Target, a DUF35 domain-containing protein from Micromonosporaceae: MDAGRVWRLYHRGELVGEIDEQSHDFPWTYGRFRPLPGFEPLRPLFVARSAALDADDDETMIRIGDEIRAAVTMTHPDGRPVAEFLLSIEDDEAGFRWHDEPFEDG

Starting design, an 84-residue minibinder with three helices: MEETLKSFSEIRRVFKEMIAAGVSDEEILEFLENKLAEAEKRLFQLKRAKDNSKEAKREFVRLKYEIMYSTLLIFKLPRKMRNQ

In silico complex, binder last:
Amino acid sequence: MDAGRVWRLYHRGELVGEIDEQSHDFPWTYGRFRPLPGFEPLRPLFVARSAALDADDDETMIRIGDEIRAAVTMTHPDGRPVAEFLLSIEDDEAGFRWHDEPFEDG
Amino acid sequence: MEETLKSFSEIRRVFKEMIAAGVSDEEILEFLENKLAEAEKRLFQLKRAKDNSKEAKREFVRLKYEIMYSTLLIFKLPRKMRNQ
């Protein structure tokens, strides 16, 4: 039986993707990304952020990055909300780090 | 914009110089991770101090984007573990 750890991504409360954890290199977690149909509207944002980074397009990078942060939430394998995370998705590969405390209290 | 990303822009410049100089992925990762650790420590120090001055708010924003976008640079580095 597969005992793998699965992290889950949500948009507007809907499950939109799953990350099957494959490795740890503290503080980094890496895994295979499995999109659900609800992820497809978000995929262009991840692609555009990556392209903006490659092009040194700082204005676009900030705008898209902030949009992704506002749109996506994550839960731990046990279902607890992740307080803060920094997530990269490219094709079927995901990498992220997370913190027990959010950067901003609001 | 330039002020908001000033810290990240400097890290990105050094990152590109290291790549061009043929610095190992391991050394580049160590550089980025050290910058991230320092920035995170300072960001949470500012958060806990609750300093509402303009200077503190600007520094907090710079640190936030430094952390966010330096993290993306780390994910651009090739990793042996990504190939499993």

The target site combines an acidic helical region around Asp54, Asp56 and Asp58, a sheet bearing Trp28, Tyr30, Leu86 and Arg97, and a tail in which Phe103 lies among acidic residues. Binder helix 1 faces the helical region, helix 2 meets the sheet and tail, and helix 3 runs across the site. All structures and outcomes here are computed, not measured in an assay. Each variant is made from, and compared with, the best design so far, called the incumbent.

The first variant changes arginine 82 to proline at the end of helix 3, where the arginine only grazes target Glu93. It comes out behind in the prediction. Pro82 rests on target Ser23, while helix 2 loses contacts with target His99 and Phe103. Removing a positive charge near an acidic surface may be responsible, as may proline's poor fit in a helix.

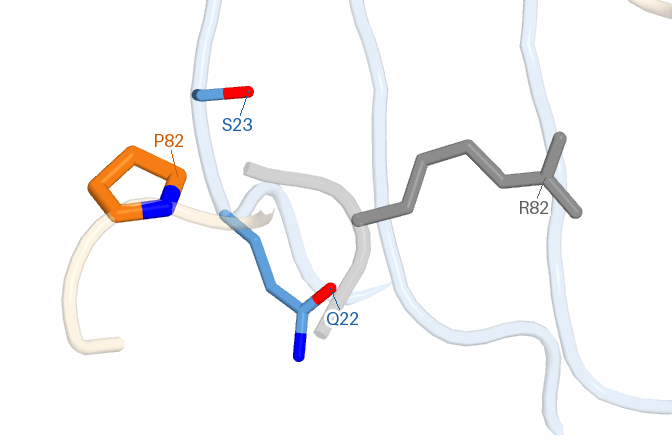
Arginine 82 to proline near target Gln22 and Ser23, with the old binder overlaid on the new pose; close-ups show the old side chain gray, the new one orange and target residues blue. Throughout, dashed lines are the polar contacts of just the one model drawn; the description keeps to bonds found in a majority of the models.

The next variant pairs arginine 12 to tyrosine in helix 1 with phenylalanine 44 to lysine in helix 2. Arg12 forms salt bridges with target Asp56 and Asp58, and Phe44 lies against target Glu101 and Phe103. Predicted affinity decreases sharply. The binder can no longer be placed reliably, so lost charge pairing and lost aromatic packing are both possible causes.

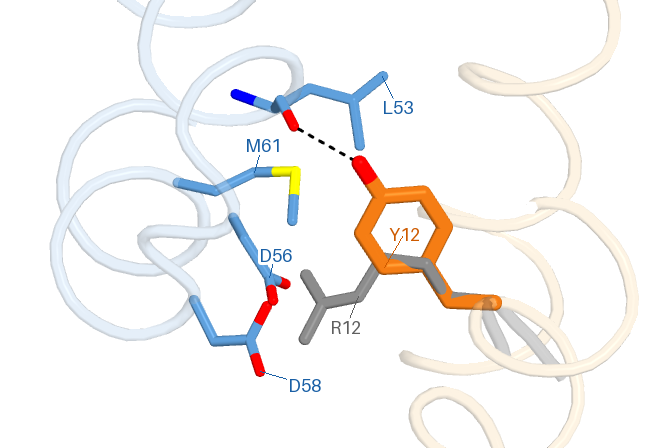
Arginine 12 to tyrosine, with target Leu53, Asp56, Asp58 and Met61.

Leucine 43 to tryptophan in helix 2 is combined with isoleucine 74 to methionine and arginine 79 to methionine in helix 3. The original residues touch target Phe103, Trp28 and Tyr30, respectively. The modelled interaction gets much weaker. Trp43 and Met74 keep those partners, but Met79 has no stable contact and binder Glu40 leaves target His99. Added bulk may shift helix 2, although the lost charge at 79 could also matter.

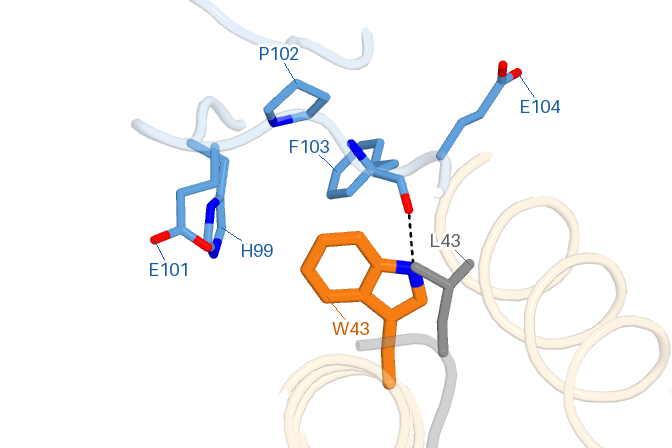
Leucine 43 to tryptophan, beside target His99, Glu101 and Phe103.

Within helix 3, one variant changes isoleucine 67 to tryptophan, threonine 71 to leucine and arginine 79 to lysine. Ile67 contacts target Phe103, Thr71 sits against target Trp28 and Leu86, and Arg79 meets target Tyr30. This design falls far behind in the prediction. No dependable arrangement of the complex emerges, so contacts cannot show which substitution is responsible.

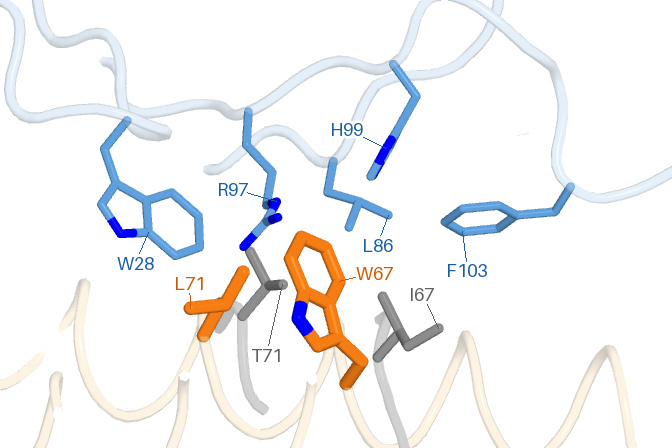
Threonine 71 to leucine and isoleucine 67 to tryptophan, overlaid on the earlier pose near target Trp28, Leu86 and Phe103.

Glutamine 84 to arginine alters the binder's terminal residue, which has no persistent contact with the target. Predicted affinity is essentially unchanged, and the starting design remains the incumbent. Arg84 finds no partner either, suggesting that charge added away from the interface does little.

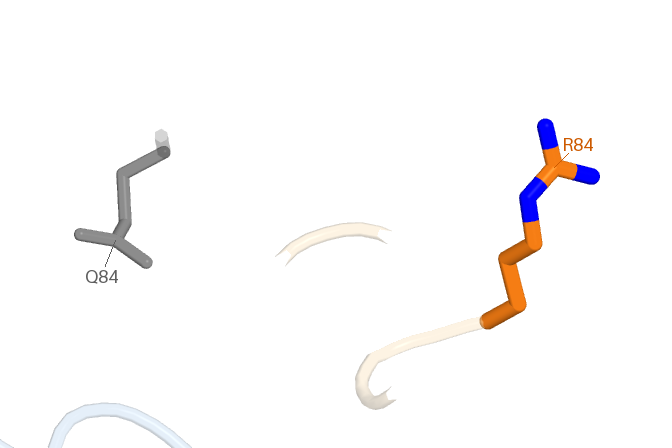
Glutamine 84 to arginine, with the old binder overlaid on the new pose and no target residue near enough to draw.

Lysine 64 to arginine affects a helix 3 residue that pairs with target Glu104 and lies near the like-charged target Arg69. The modelled interaction gets stronger, and this variant becomes the incumbent. Arg64 keeps the salt bridge and the unfavorable neighbor but adds packing against target Phe103, while binder Tyr69 loses touch with target Ile62. The flat guanidinium group probably suits a spot offering both a carboxylate and an aromatic ring.

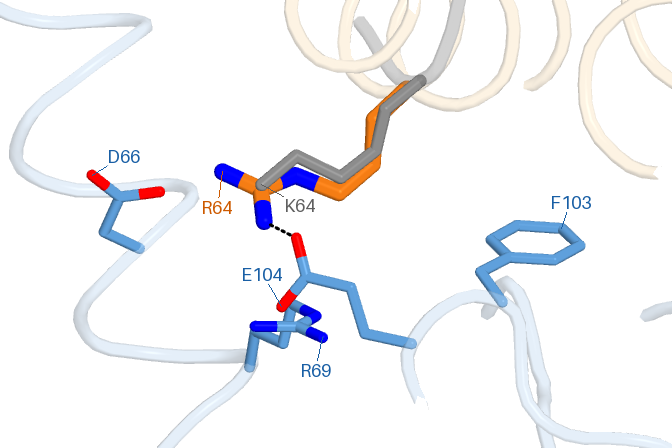
Lysine 64 to arginine, among target Asp66, Arg69, Phe103 and Glu104.

Further along helix 3, tyrosine 69 to histidine replaces a ring that contacts target Arg49 and Met61 and hydrogen-bonds to the Met61 backbone. Predicted affinity decreases. His69 retains only the packing against Met61, plausibly because the shorter side chain cannot reach as far as tyrosine and its hydroxyl.

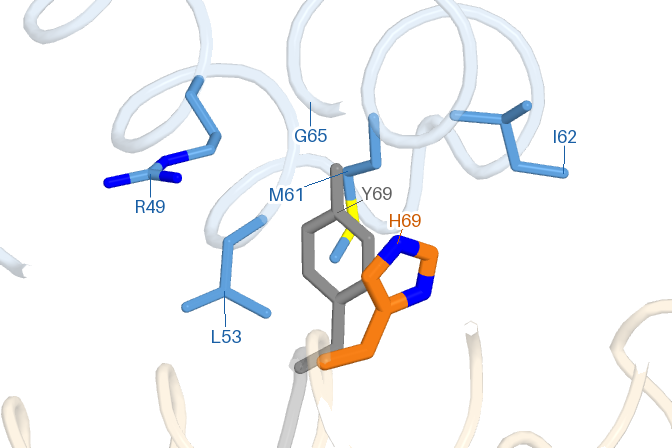
Tyrosine 69 to histidine, with target Arg49, Leu53 and Met61.

Lysine 16 to tyrosine in helix 1 accompanies threonine 71 to leucine and phenylalanine 75 to tyrosine in helix 3. Lys16 pairs with target Asp56, Thr71 touches target Trp28 and Leu86, and Phe75 covers target Trp28, Tyr30, Ser88, Gly95 and Phe96. The variant comes out far behind in the prediction, and its placement is uncertain. Leucine at 71 has now recurred in variants that cannot be placed, hinting at limited room there, though neither isolates it.

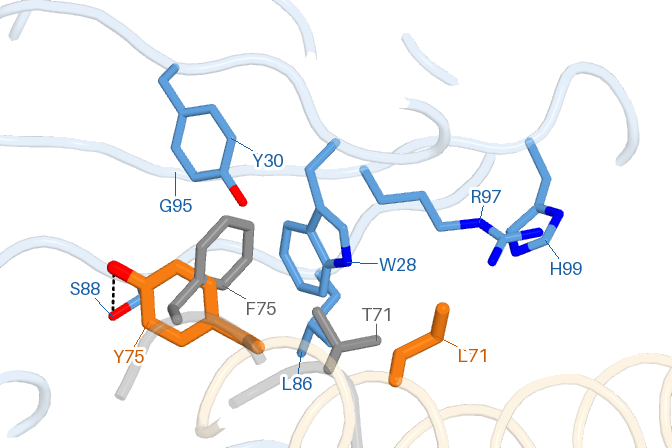
Phenylalanine 75 to tyrosine and threonine 71 to leucine, near target Trp28, Tyr30, Leu86 and Ser88.

Another variant changes arginine 12 to glutamine and isoleucine 74 to threonine. Arg12 bridges target Asp56 and Asp58, while Ile74 leans on target Trp28. A large decrease in predicted affinity follows, with no reliable structure of the complex. As with tyrosine at 12, the missing charge is a candidate cause, but threonine also offers Trp28 less nonpolar surface.

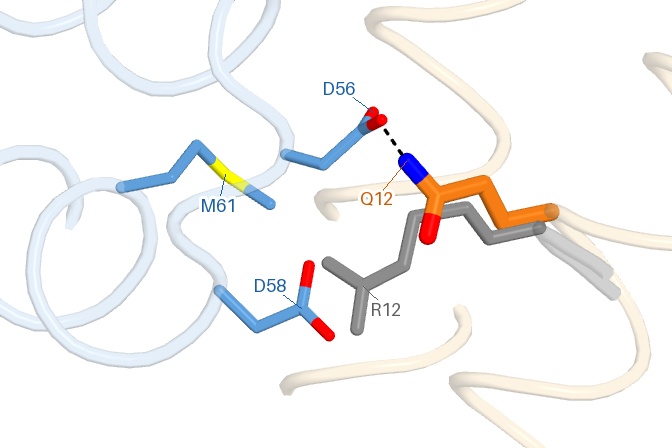
Arginine 12 to glutamine, beside target Asp56, Asp58 and Met61.

Arginine 79 to proline is tried alone, late in helix 3, where the incumbent's arginine forms a salt bridge with target Glu93. The modelled interaction becomes far weaker. Pro79 makes no lasting contact. Loss of the charge pair probably contributes, and a proline directly after binder Pro78 may also distort the helix.

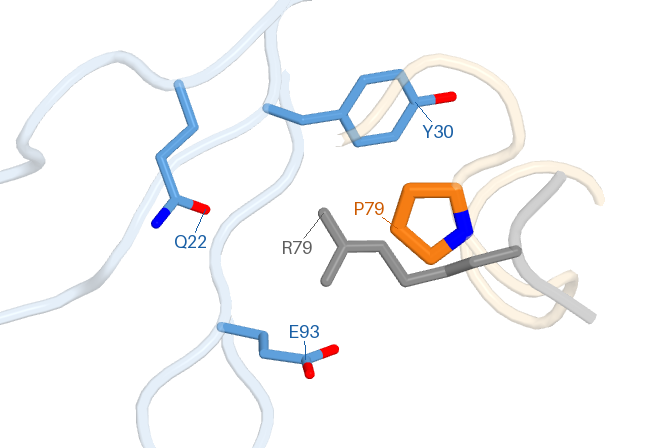
Arginine 79 to proline, with target Gln22, Tyr30 and Glu93.

Phenylalanine 60 to tyrosine, tyrosine 69 to methionine and lysine 76 to glycine are made together in helix 3. Phe60 touches target Phe103 and Glu104, and Tyr69 meets target Arg49 and Met61. Lys76 pairs with target Asp54 and Glu90, hydrogen-bonds to Ser50 and lies along Leu53. Predicted affinity drops steeply. Tyr60 keeps only Glu104, Met69 keeps only packing against Met61, and Gly76 has no stable partner. The loss of the lysine's polar network is a likely contributor, though its share cannot be separated.

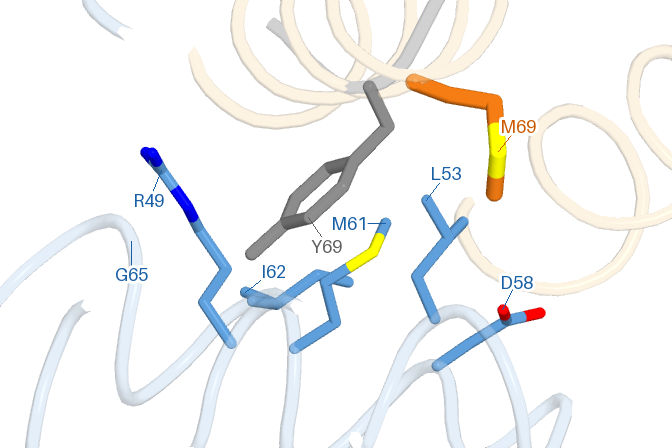
Tyrosine 69 to methionine, near target Arg49, Leu53, Met61 and Ile62.

Arginine 82 to leucine returns to the end of helix 3, where the incumbent's arginine rests on target Tyr30. The prediction puts this variant far behind. Leu82 touches target Asp25 and Tyr30, but binder Glu33 and Glu40 lose their hydrogen bonds to target Trp28 and His99, and Glu33 approaches the like-charged Asp25. Since proline here also disturbs helix 2 contacts, the arginine may help set the binder's overall position.

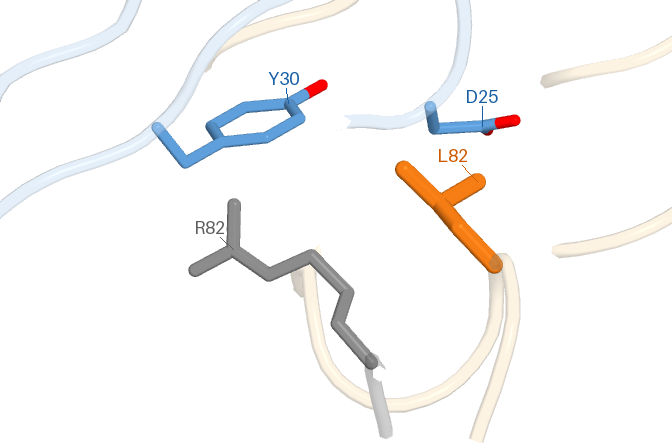
Arginine 82 to leucine near target Asp25 and Tyr30, with the old binder overlaid on the new pose.

The next variant combines lysine 47 to methionine in helix 2 with phenylalanine 60 to methionine and phenylalanine 75 to arginine in helix 3. Lys47 pairs with target Glu101 and Asp105, Phe60 contacts target Phe103 and Glu104, and Phe75 covers the sheet around target Trp28 and Tyr30. The modelled interaction weakens. Met47 meets target His99 and Phe103, Met60 only brushes Phe103, and Arg75 pairs with target Glu93. These contacts apparently do not make up for the aromatic packing and salt bridges given up.

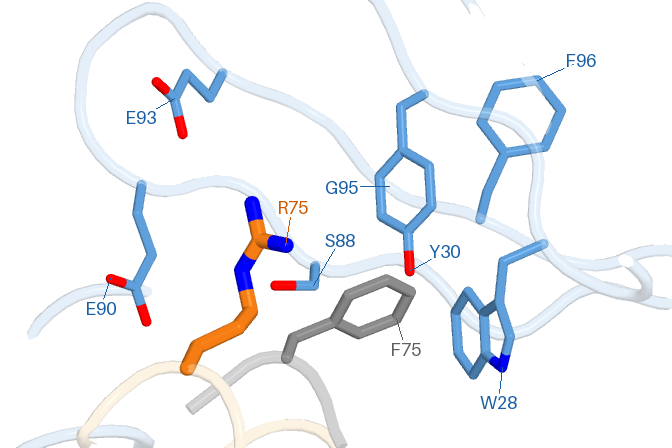
Phenylalanine 75 to arginine, among target Trp28, Tyr30, Glu90 and Glu93.

Leucine 5 to isoleucine changes a helix 1 residue lying against target Asp58 and Ile62. The two designs come out about level in the prediction, and the leucine stays. Ile5 contacts target Glu59 instead, suggesting that this edge of the interface tolerates a different nonpolar shape.

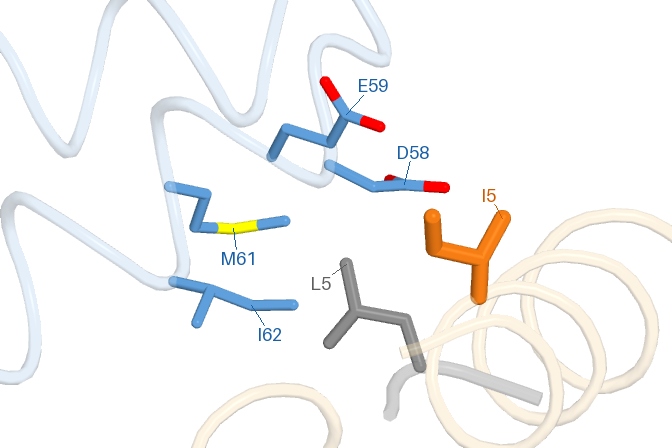
Leucine 5 to isoleucine, with target Asp58, Glu59 and Ile62.

Threonine 4 to valine in helix 1 is paired with isoleucine 67 to tryptophan in helix 3. Thr4 touches target Ile62, and Ile67 touches target Phe103. Predicted affinity increases, and both substitutions join Arg64 in the incumbent. Val4 hardly reaches Ile62, whereas Trp67 spans target Phe85, Leu86, Arg97 and Phe103, and binder Glu33 gains a salt bridge with Arg97. The indole plausibly fills space between sheet and tail, although its effect is not isolated. The earlier loss involving Trp67 may therefore reflect the substitutions that accompanied it.

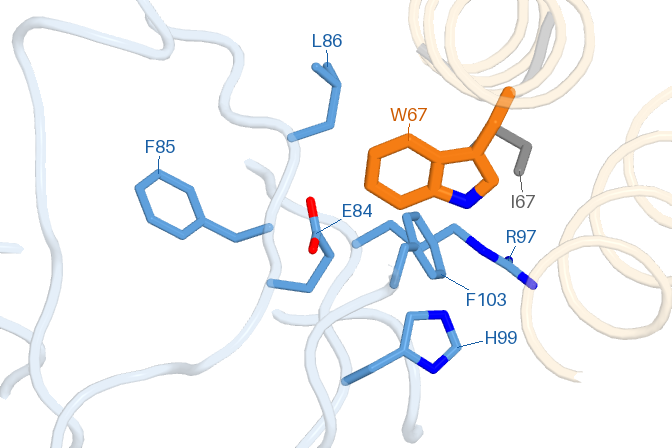
Isoleucine 67 to tryptophan, among target Phe85, Leu86, Arg97 and Phe103.

Phenylalanine 8 to tyrosine in helix 1 comes with arginine 64 to histidine and leucine 72 to phenylalanine in helix 3. Phe8 contacts target Asp58, Met61 and Ile62, Arg64 now pairs with target Glu84 and Glu104, and Leu72 sits among target Arg49, Met61 and Leu86. The modelled interaction weakens greatly. Tyr8 loses Ile62, His64 touches target Phe103 without any salt bridge, and Phe72 retains only Arg49. Lost charge and a poorer fit of the larger side chains could each contribute.

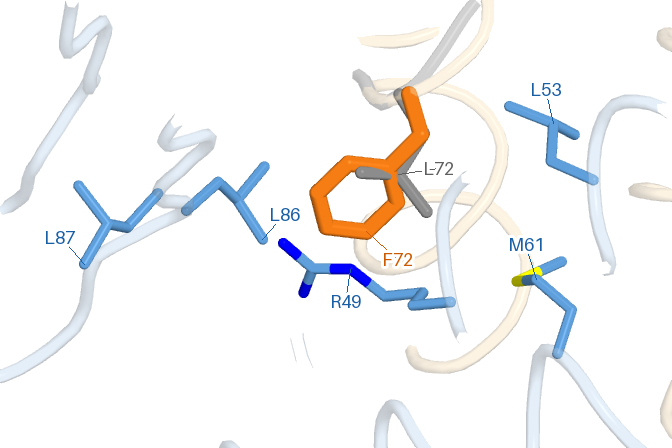
Leucine 72 to phenylalanine, near target Arg49, Leu53, Met61 and Leu86.

Lysine 16 to alanine and arginine 48 to tyrosine alter residues in helices 1 and 2 that form salt bridges with target Asp56 and Glu101, respectively. Predicted affinity decreases by a wide margin. Ala16 has no stable contact, while Tyr48 lies against Glu101 and hydrogen-bonds to it. Neutral residues seem to serve this acidic rim poorly, though either substitution could dominate.

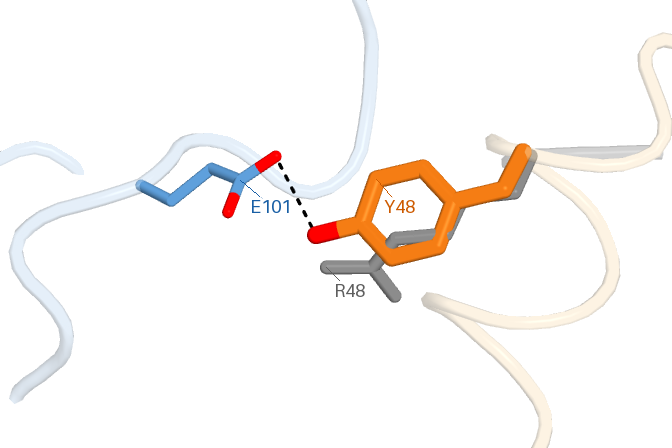
Arginine 48 to tyrosine, beside target Glu101.

Phenylalanine 8 to leucine in helix 1 is combined with proline 78 to lysine and arginine 79 to lysine in helix 3. Phe8 touches target Asp58, Met61 and Ile62, Pro78 has no regular partner, and Arg79 contacts target Tyr30 and pairs with Glu93. The variant comes out ahead in the prediction and becomes the incumbent. Leu8 keeps Asp58 and Ile62, Lys78 lies against and hydrogen-bonds to Tyr30, and Lys79 pairs with target Glu90 while touching Glu93. Replacing proline may steady the helix while adding useful charge, but the gain belongs to the substitutions as a group.

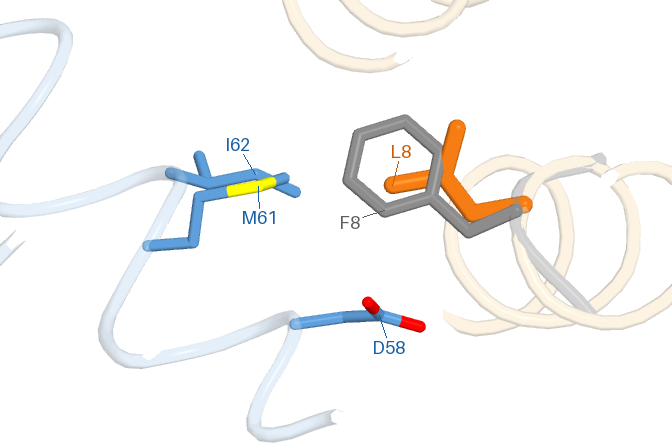
Phenylalanine 8 to leucine, with target Asp58, Met61 and Ile62.

In helix 2, alanine 37 to leucine accompanies glutamate 40 to methionine. Ala37 skims target Arg97, while Glu40 pairs with that arginine, hydrogen-bonds to target His99 and touches Phe103. The modelled interaction gets weaker. Leu37 still scarcely reaches Arg97, and Met40 keeps the packing but neither polar interaction. Binder Glu33 also loses its bonds to target Trp28 and Arg97, so disruption of this polar cluster is the likely cause.

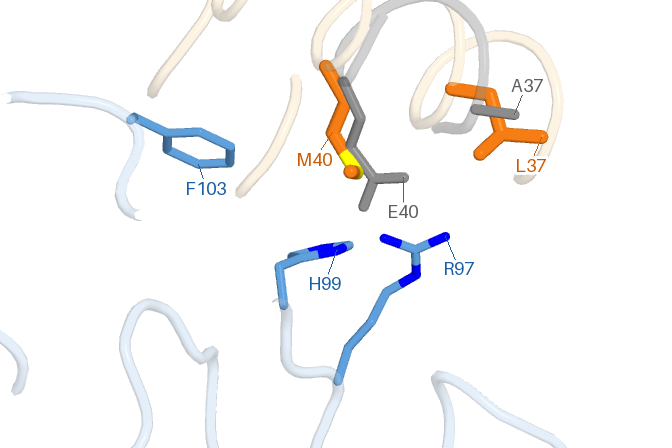
Glutamate 40 to methionine and alanine 37 to leucine, near target Arg97, His99 and Phe103.

The best design overall is: MEEVLKSLSEIRRVFKEMIAAGVSDEEILEFLENKLAEAEKRLFQLKRAKDNSKEAKREFVRLRYEWMYSTLLIFKLKKKMRNQ

It carries threonine 4 to valine, phenylalanine 8 to leucine, lysine 64 to arginine, isoleucine 67 to tryptophan, proline 78 to lysine and arginine 79 to lysine. It comes out far ahead of the starting design in the prediction, and its interface is modelled with confidence.

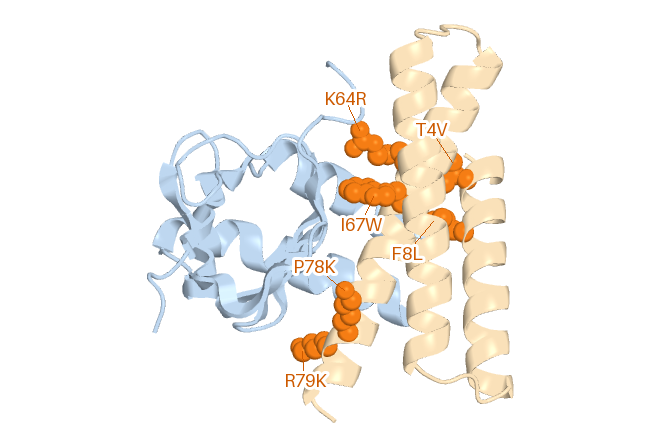
The whole final complex, with the target pale blue, the binder pale orange and side chains that differ from the start as orange spheres.

Against this target, the predictions favor a closely fitted, largely nonpolar face on binder helix 3, bordered by positive charge. Arginine at 64 and tryptophan at 67 engage target Phe103, tyrosine at 69 and leucine at 72 cover target Leu53 and Met61, and threonine at 71, isoleucine at 74 and phenylalanine at 75 lie on the sheet. Of these, only the preferences at 64 and 69 rest on single substitutions; the others are inferred from combined changes and contacts.

Around that face, the predictions favor lysine or arginine at binder positions 12 and 16 for target Asp56 and Asp58, at 47 and 48 for the acidic tail, and at 76, 79 and 82 for target Asp54, Glu90 and Glu93, with lysine at 78 beside target Tyr30. The exception is the patch around target Arg97, which appears to prefer binder glutamates at 33 and 40. The predictions argue against neutralizing these charged positions, placing proline at 79 or 82, or replacing the tyrosine at 69 with a smaller residue, and, less certainly, against enlarging the side chains at 43, 71 and 72.